# Shaping a minibinder against a bacterial ester cyclase

The target was a bacterial ester cyclase. Its binding site lay mainly across a set of β-strands, where hydrophobic side chains were bordered by charged ones, and extended onto nearby loops and a helix.

Target sequence: MAESNEERVRSANDEIIGNGNLDVVDQIFSSDYVVHTGDKDYKGTQFVRRFVNQLRSAIPDIRVGEVEILMQKDDTITWQRTLSGTHQASMMGIPPSGKSVEWRDILVTRFDGEQIIEEWAVSDLAGQLLLKLPPA

Starting binder, 66 residues: MTIEELMKLSDEELFEYVKENSEPKHHFETIKEIAKGGSPEHLELFKIFIRIAHEYEMKDFNKKLQ

The two are predicted to dock like this:
């Protein structure tokens, strides 16, 4: 039996973000991958690698908490994840607080066959990082 | 507002709704409820709403970082 799209989403979170395993990126993501994040689009599996490397560098103890499936229809799955860790290096122009942070990402993920080809994403990471800085 | 009511709003009205609901948990809870819908209209609303919420968050981000 082929792996379900829910299983693929959960596996991608565990392997790529949780374990930092970038060897599987080309298996999980299409070379035509695009993610839409508000007013910007980011393209290609090179973006996935850069994002994960930046995230794990700034938050080296990152942990994937809950992954919640919100809806699944046809080739599309919508889901939420909770992520946590300690902010140890500058990220998104925000200096490190050295404090524990927790944030959420909500995504719509579209598959082409077994690969992720398109996502729409929103995150409160920047807001959560800012809340841990001392008052101005 | 219910998701059905939000689906009737113009882009400008949606922007005002997000702006008036300044607490981050309200933004994410609304987006989460939209994401539970399985129709093409829910996906279009999700795309619009995440763009608008992102613009609001960037304004708040810039104020806090100053």
């Amino acid at each position: 039996m082929a792996e379900s799209n829910e299983e693929r989403v959960r596996s991608a979170n565990d392997e790529i973000i949780g374990n930092g395993n970038l060897d599987v990126v080309d298996q999980i993501f299409s070379s035509d991958y695009v993610v839409h994040t508000g007013d910007k689009d980011y393209k290609g599996t090179q973006f996935v690698r850069r994002f994960v490397n930046q995230l794990r560098s700034a938050i080296p103890d990152i942990r994937v908490g809950e992954v919640e499936i919100l809806m699944q229809k046809d080739d599309t799955i919508t889901w939420q994840r909770t992520l946590s860790g300690t902010h140890q290096a500058s990220m998104m122009g925000i200096p490190p607080s050295g404090k524990s942070v927790e944030w959420r990402d909500i995504l719509v993920t579209r598959f082409d066959g077994e690969q992720i080809i398109e996502e729409w994403a929103v995150s409160d990471l920047a807001g959560q990082l800012l809340l841990k800085l001392p008052p101005a | 507002m219910t998701i059905e009511e939000l689906m009737k709003l113009s882009d400008e009205e949606l922007f005002e709704y997000v702006k008036e609901n300044s607490e981050p948990k309200h933004h994410f809870e609304t987006i989460k409820e939209i994401a539970k819908g399985g129709s093409p209209e829910h996906l279009e609303l999700f795309k619009i709403f995440i763009r608008i919420a992102h613009e609001y968050e960037m304004k708040d981000f810039n104020k806090k970082l100053q």

The binder met this site with its third and fourth helices. Every structure and outcome described here was predicted by computation, and none was measured. Each trial was compared with the parent, meaning the best design up to that point, and substitutions were carried forward only when the variant improved on it.

## Trial 1: Phenylalanine in place of Leu43

Leu43, in the binder's fourth helix, rested against target Val108. For the phenylalanine variant, binding was predicted to be far worse. No reliable bound arrangement emerged, so it could only be inferred that the rigid ring fitted poorly where leucine had sat.

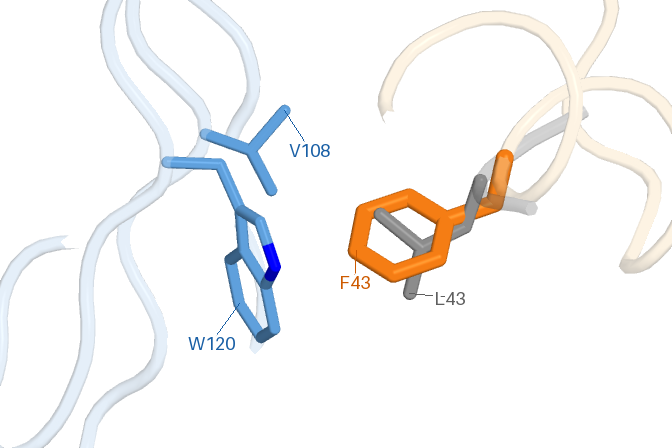
Phenylalanine in place of Leu43, with the old side chain in gray, the new one in orange, and target Val108 and Trp120 in blue. In every panel, a dashed line is a polar contact in that particular model; the text goes by what most predictions agree on, which may be fewer bonds.

## Trial 2: Asparagine in place of Ala35

Ala35, in the third helix, hydrogen-bonded through its backbone to target Thr78. Introduced here, asparagine was a large setback for predicted binding. The binder could not be placed with confidence, perhaps because so close a backbone approach left little room for an amide side chain.

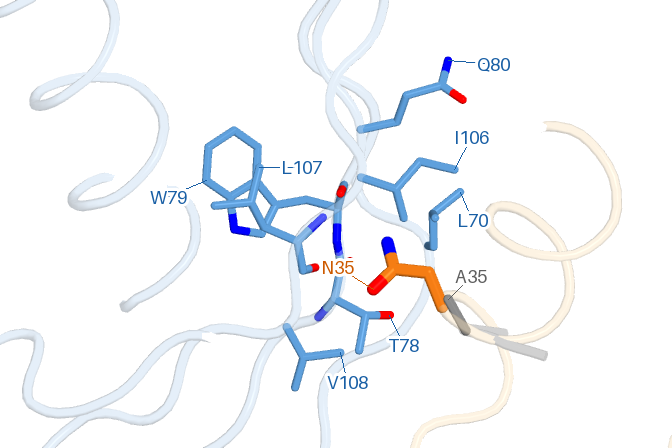
Asparagine in place of Ala35, overlaid on the parent's pose near target Leu70, Thr78 and Ile106.

## Trial 3: Leucine in place of Lys47 and Ile50, histidine in place of Glu57

Along the fourth helix, Lys47 touched target Trp120, Ile50 touched Trp120 and Val122, and Glu57 grazed Ser123, Ala126 and Gly127. Applied together, the substitutions were predicted to be highly detrimental. The complex was left ill defined. Packing around Trp120 may have suffered, but no single substitution could be blamed.

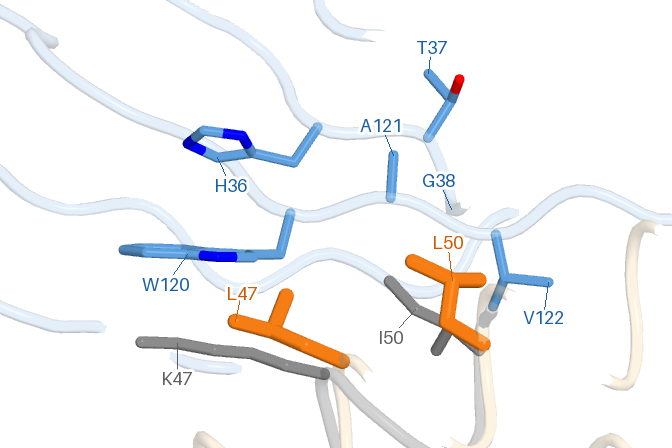
Leucine in place of Lys47 and Ile50, near target Trp120 and Val122.

## Trial 4: Glutamine in place of Ala35

Glutamine put a longer amide at the alanine position beside target Thr78. Introducing it sharply lowered the predicted affinity. Again no dependable complex formed, suggesting that extra flexibility did not relieve the crowding.

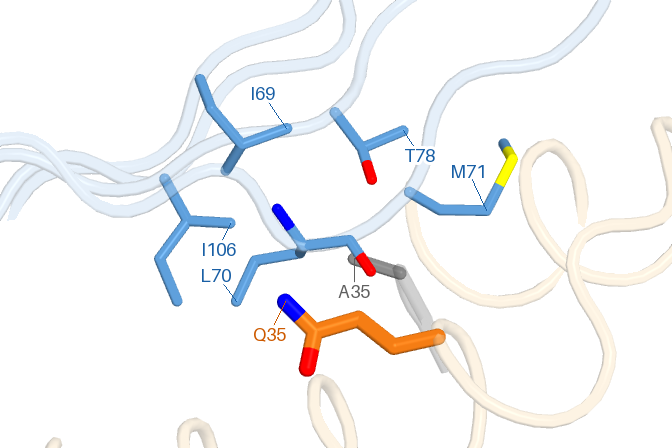
Glutamine in place of Ala35, overlaid on the parent's pose near target Leu70, Met71 and Thr78.

## Trial 5: Glutamate in place of Pro40

Pro40, at the start of the fourth helix, had no consistent contact with the target. The glutamate variant was predicted to bind better and became the parent. Glu40 had no steady partner either, although binder His54 now touched target Asp39. The contacts offered little explanation, but glutamate suits the amino end of a helix and may have altered how this one was seated.

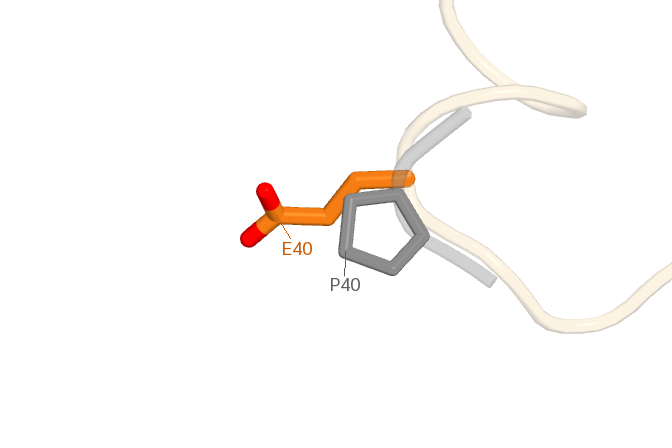
Glutamate in place of Pro40, with no target residue near enough to draw.

## Trial 6: Serine in place of Arg51, leucine in place of Glu57, tryptophan in place of Gln66

Binder Arg51 lay against the target loop at Gly38, while Glu57 and the terminal Gln66 made no lasting contact. In this binder, the combination was a major setback for computed binding. Its position on the target became uncertain. Serine may have been too short to reach the loop, though its effect was not isolated.

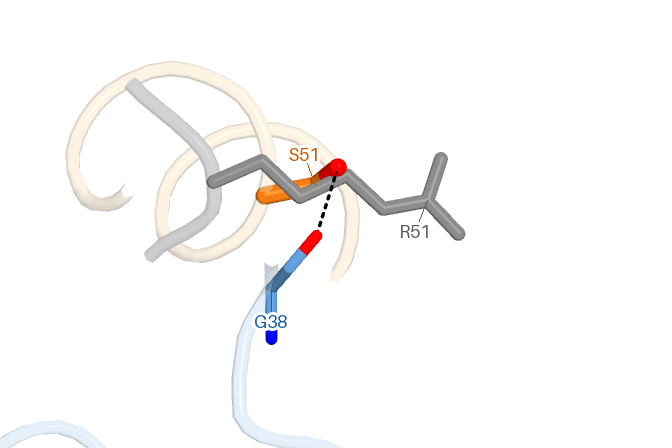
Serine in place of Arg51, near target Gly38.

## Trial 7: Leucine in place of Lys36

Lys36, in the third helix, leaned on target Leu70. Leucine here was predicted to be strongly detrimental. No trustworthy arrangement remained to explain why, but the position may have needed a long, flexible side chain with a charged tip.

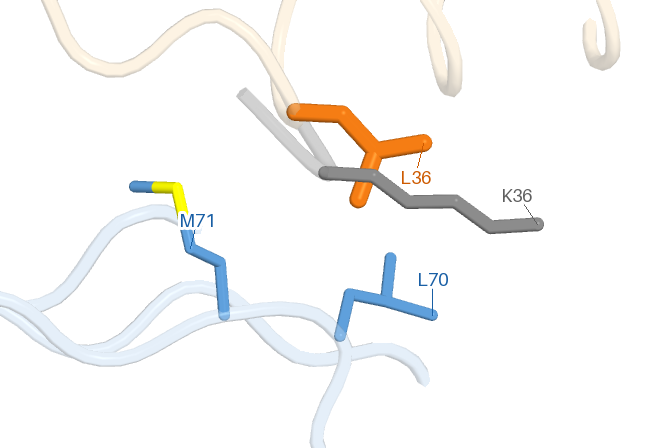
Leucine in place of Lys36, near target Leu70 and Met71.

## Trial 8: Phenylalanine in place of His54

His54, in the fourth helix, touched target Gly38 and Asp39 and hydrogen-bonded to the latter. Introducing phenylalanine kept the predicted affinity about the same. The new ring met the same residues without the hydrogen bond, which therefore seemed dispensable.

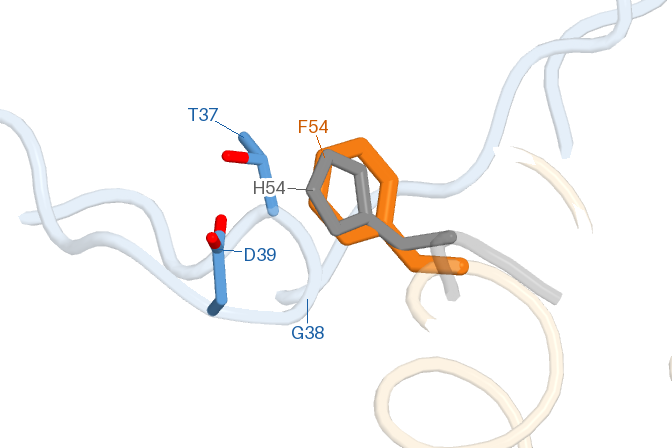
Phenylalanine in place of His54, beside target Thr37, Gly38 and Asp39.

## Trial 9: Isoleucine in place of Phe28, alanine in place of Lys32, lysine in place of Glu57

Phe28, in the third helix, covered target Arg104, Ile106 and Val122 through Asp124. Binder Lys32 formed a salt bridge with target Glu68 and touched Leu70, Gln80 and Ile106, whereas binder Glu57 had no regular partner. For this variant, the modelled interface was far worse. No convincing complex was found. Removing the broad ring and the salt bridge was a plausible cause, but the substitutions could not be separated.

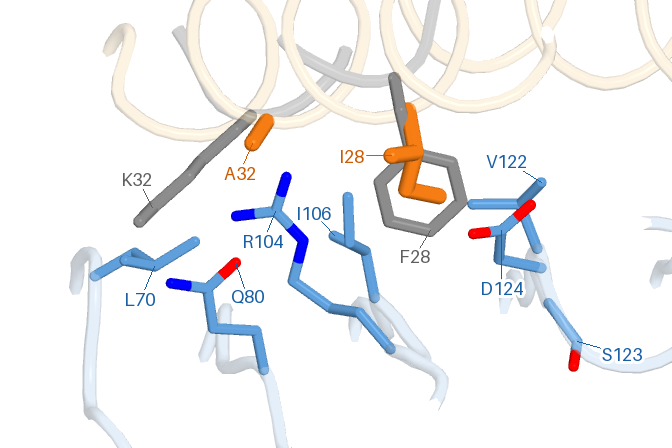
Isoleucine in place of Phe28 and alanine in place of Lys32, near target Leu70, Arg104, Ile106 and Val122.

## Trial 10: Leucine in place of Ala35

Leucine brought a hydrophobic side chain to the point where the binder's backbone bonded to target Thr78. It was a large setback for predicted binding. As with the amides, the binder found no reliable placement, which pointed to size more than polarity.

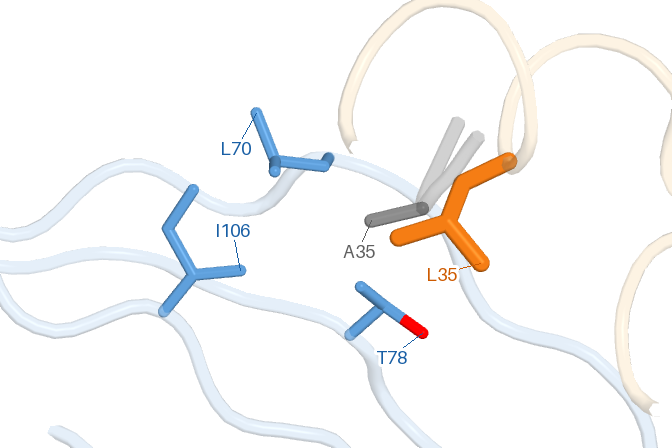
Leucine in place of Ala35, near target Leu70, Thr78 and Ile106.

## Trial 11: Phenylalanine in place of Glu29, arginine in place of Lys36, isoleucine in place of Phe61

In the parent, Glu29 formed a salt bridge with target Arg104, Lys36 touched target Leu70, and Phe61 lay against target Ile94 and Leu130. Together, the substitutions were predicted to be roughly neutral. Phe29 lost the salt bridge, while Arg36 made one with target Glu68 and still touched Leu70. Ile61 kept its predecessor's partners, and binder Leu43 and Ile50 gained packing. Gains and losses may have cancelled.

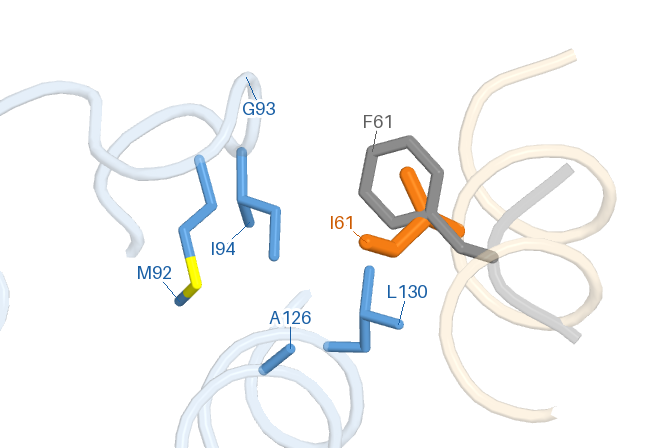
Isoleucine in place of Phe61, near target Met92, Ile94 and Leu130.

## Trial 12: Valine in place of Phe46

Phe46, in the fourth helix, pressed against target Ile106, Val108 and Trp120. Introducing valine greatly raised the predicted affinity, and this variant became the parent.

Val46 itself only brushed target Met71, Thr78 and Val108, but the surrounding interface changed. Binder Ala35 exchanged its hydrogen bond to Thr78 for packing against target Leu70 and Met71, and binder Glu40 reached target Lys73. Binder Ile31 and Lys32 lost touch with target Val122 and Gln80, respectively. The bulky ring had probably kept the helices from settling onto the strands. A side chain can be well supplied with contacts and still be too large for its position.

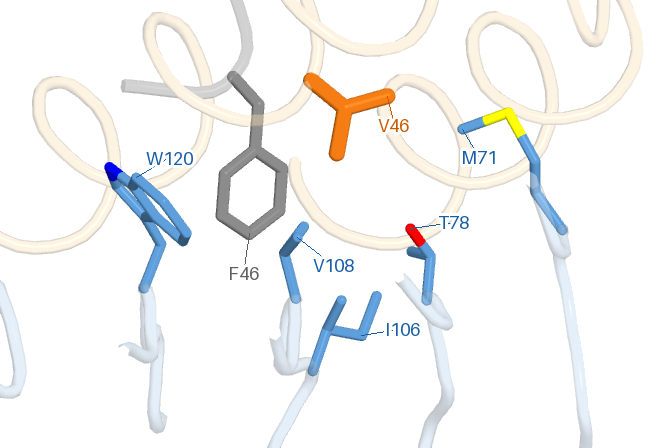
Valine in place of Phe46, near target Met71, Thr78, Ile106, Val108 and Trp120.

## Trial 13: Isoleucine in place of Glu57

Binder Glu57 now skimmed target Ser123, Asp124 and Gly127. The isoleucine variant was predicted to bind much as the parent did. Ile57 lightly touched target Val122 and Ser123, and binder Met58 reached target Ala126. The position appeared too peripheral for this substitution to matter alone.

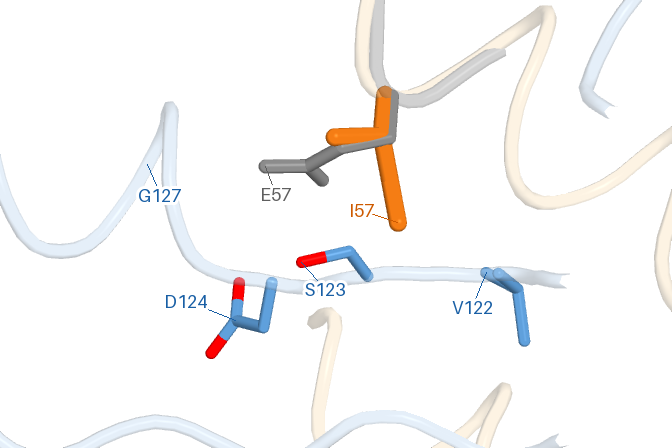
Isoleucine in place of Glu57, near target Val122, Ser123, Asp124 and Gly127.

## Trial 14: Glutamine in place of His54

In this parent, His54 touched target Thr37, Gly38, Val122 and Ser123 and hydrogen-bonded to the Ser123 backbone. Glutamine was an essentially neutral change for predicted binding. It preserved that bond and most of the packing, while binder Phe61 gained target Met92. The amide apparently stood in for the polar ring.

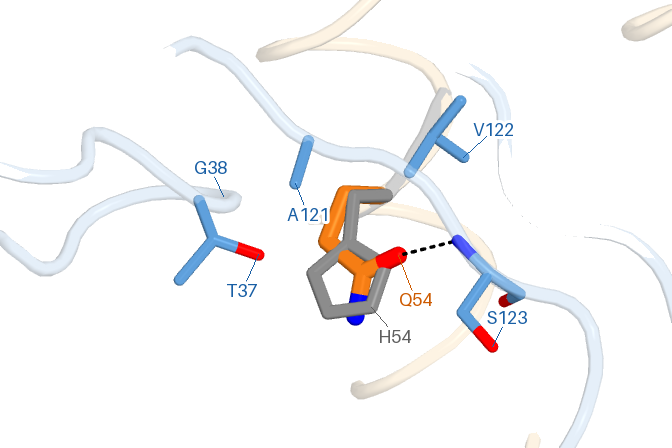
Glutamine in place of His54, near target Thr37, Gly38, Val122 and Ser123.

## Trial 15: Tyrosine in place of Lys25, histidine in place of Arg51, methionine in place of Lys64

Binder Arg51 now lay against target His36 and Trp120, hydrogen-bonded to the Gly38 backbone and formed a salt bridge with Asp41. Binder Lys25 grazed target Arg104, and Lys64 touched target Leu130. Applied together, the substitutions were predicted to be very detrimental.

Tyr25 and Met64 kept the old contacts, but His51 reached only target Gly38 and Asp39, hydrogen-bonding to the latter. Binder Glu55 gained a bond to the Asp39 backbone, while His54 lost target Ser123 and Ala35 lost target Met71. Losing arginine's reach and charge was the likeliest cause, although that substitution was not tested alone.

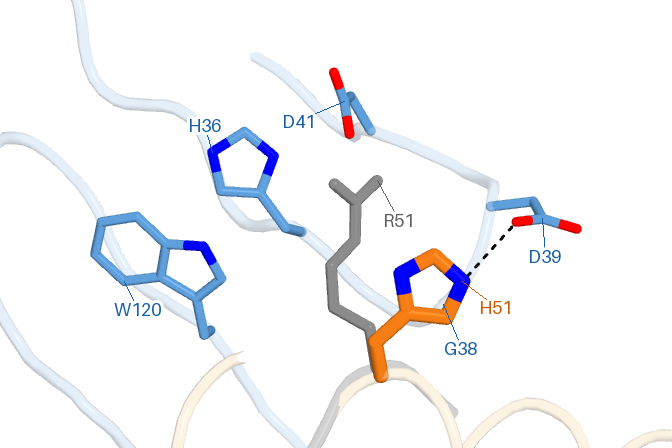
Histidine in place of Arg51, near target His36, Gly38, Asp39, Asp41 and Trp120.

## Trial 16: Glycine in place of Ser22, glutamine in place of His54, isoleucine in place of Glu57

Ser22 sat in the loop before the third helix, with no stable target contact. Binder His54 bonded to the backbone of target Ser123, which binder Glu57 grazed. The combination improved predicted binding and became the parent.

Gln54 and Ile57 made the same contacts as they had singly, and Gly22 had no steady partner. Binder Pro24 gained target Asp124, and Phe61 again reached target Met92. Glycine may have let the loop adjust, but it was never tried alone, so the gain could also have come from the substitutions acting jointly.

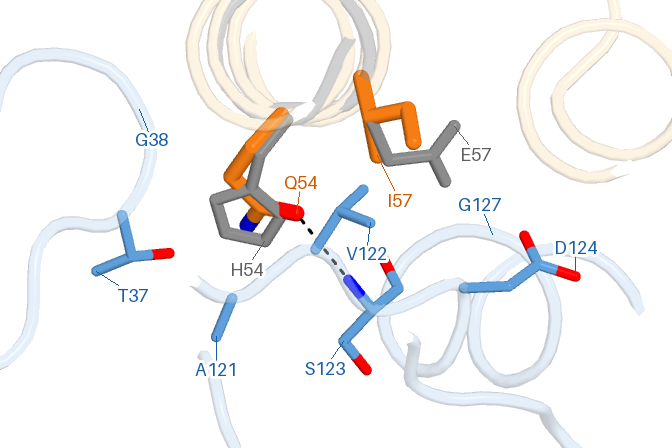
Glutamine in place of His54 and isoleucine in place of Glu57, near target Thr37, Gly38, Val122 and Ser123.

## Trial 17: Leucine in place of Gly38, asparagine in place of Ser39, arginine in place of Gln54

The binder's own Gly38 and Ser39, in the loop between the contacting helices, lightly touched target Met71 and Lys73. Gln54 met target Thr37, Gly38 and Val122 and bonded to the Ser123 backbone. Introducing the substitutions markedly lowered the predicted affinity.

Leu38 rested on Met71, Asn39 brushed Lys73, and Arg54 bonded to the Thr37 backbone, leaving Val122 and Ser123. Binder Ala35 traded target Met71 for Thr78, while binder Pro24 and Arg51 lost target Asp124 and His36, respectively. Either the altered loop or the arginine could have shifted the helices.

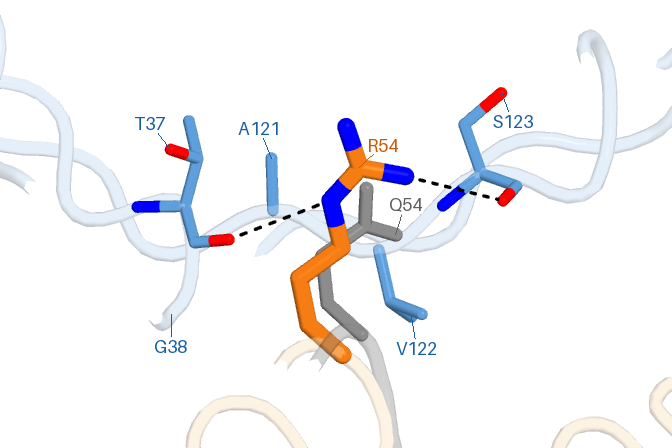
Arginine in place of Gln54, near target Thr37, Gly38, Val122 and Ser123.

## Trial 18: Serine in place of Ala35

Binder Ala35 sat against target Leu70 and Met71. Serine was predicted to be about neutral for binding. It kept those partners, consistent with a need for a small residue, although the larger ones had been tried in earlier parents.

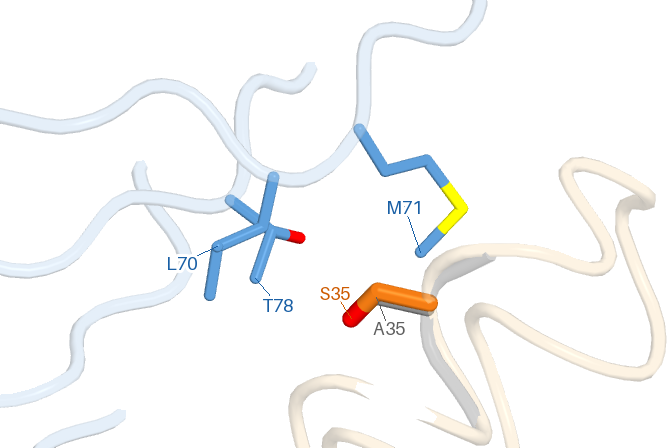
Serine in place of Ala35, near target Leu70, Met71 and Thr78.

## Trial 19: Arginine in place of Lys32

Binder Lys32 formed a salt bridge with target Glu68, touched Leu70 and lay near the like-charged Arg104. Introducing arginine left the predicted affinity largely unchanged. Arg32 retained all of this and added a hydrogen bond to target Gln80, which seemed to contribute little once the salt bridge was present.

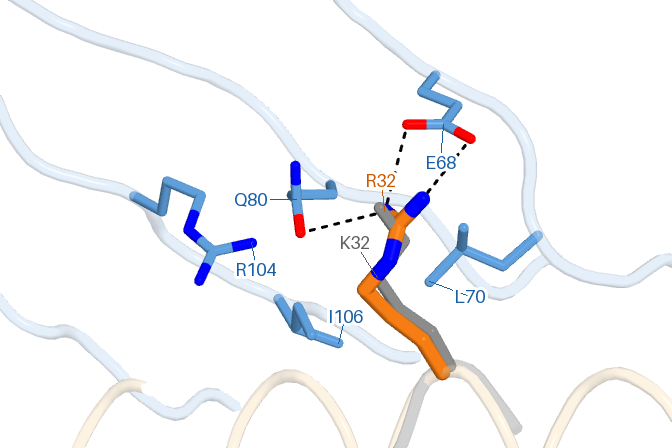
Arginine in place of Lys32, near target Glu68, Leu70, Gln80 and Arg104.

## The final design and what the target favored

The best design came from trial 16 and was predicted to bind far better than the start, with a confidently modelled interface. It carried glycine in place of Ser22, glutamate in place of Pro40, valine in place of Phe46, glutamine in place of His54 and isoleucine in place of Glu57.

Final sequence: MTIEELMKLSDEELFEYVKENGEPKHHFETIKEIAKGGSEEHLELVKIFIRIAQEYIMKDFNKKLQ

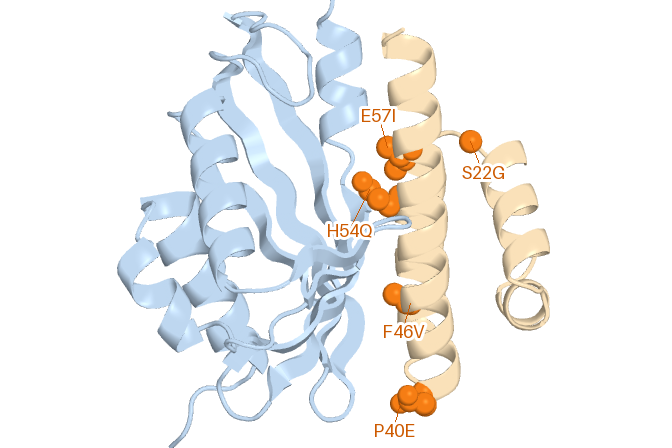
The whole final complex, with the target in pale blue, the binder in pale orange and the side chains that differ from the start as orange spheres.

The predictions favored a hydrophobic binder face fitted closely to the target's strands. Phe28 spread over target Arg104, Ile106 and Val122, Ile31 met target Ile106, Leu43 lay on target Met71 and Val108, and Lys47 and Ile50 covered target Trp120. Farther along, position 61 supplied a hydrophobic side chain to target Ile94 and Leu130.

Around this face, the predictions favored lysine or arginine at binder position 32 for target Glu68, a long basic residue at 36, and arginine at 51 for target Asp41. Histidine or glutamine at 54 reached the backbone of target Ser123, and glutamate was preferred to proline at 40.

The main thing to avoid was bulk where the binder came closest: the predictions favored alanine or serine at 35, leucine over phenylalanine at 43, and valine over phenylalanine at 46. They also disfavored variants that replaced binder Phe28, Gly38, Lys47, Ile50 or Arg51, though that evidence came only from combined substitutions.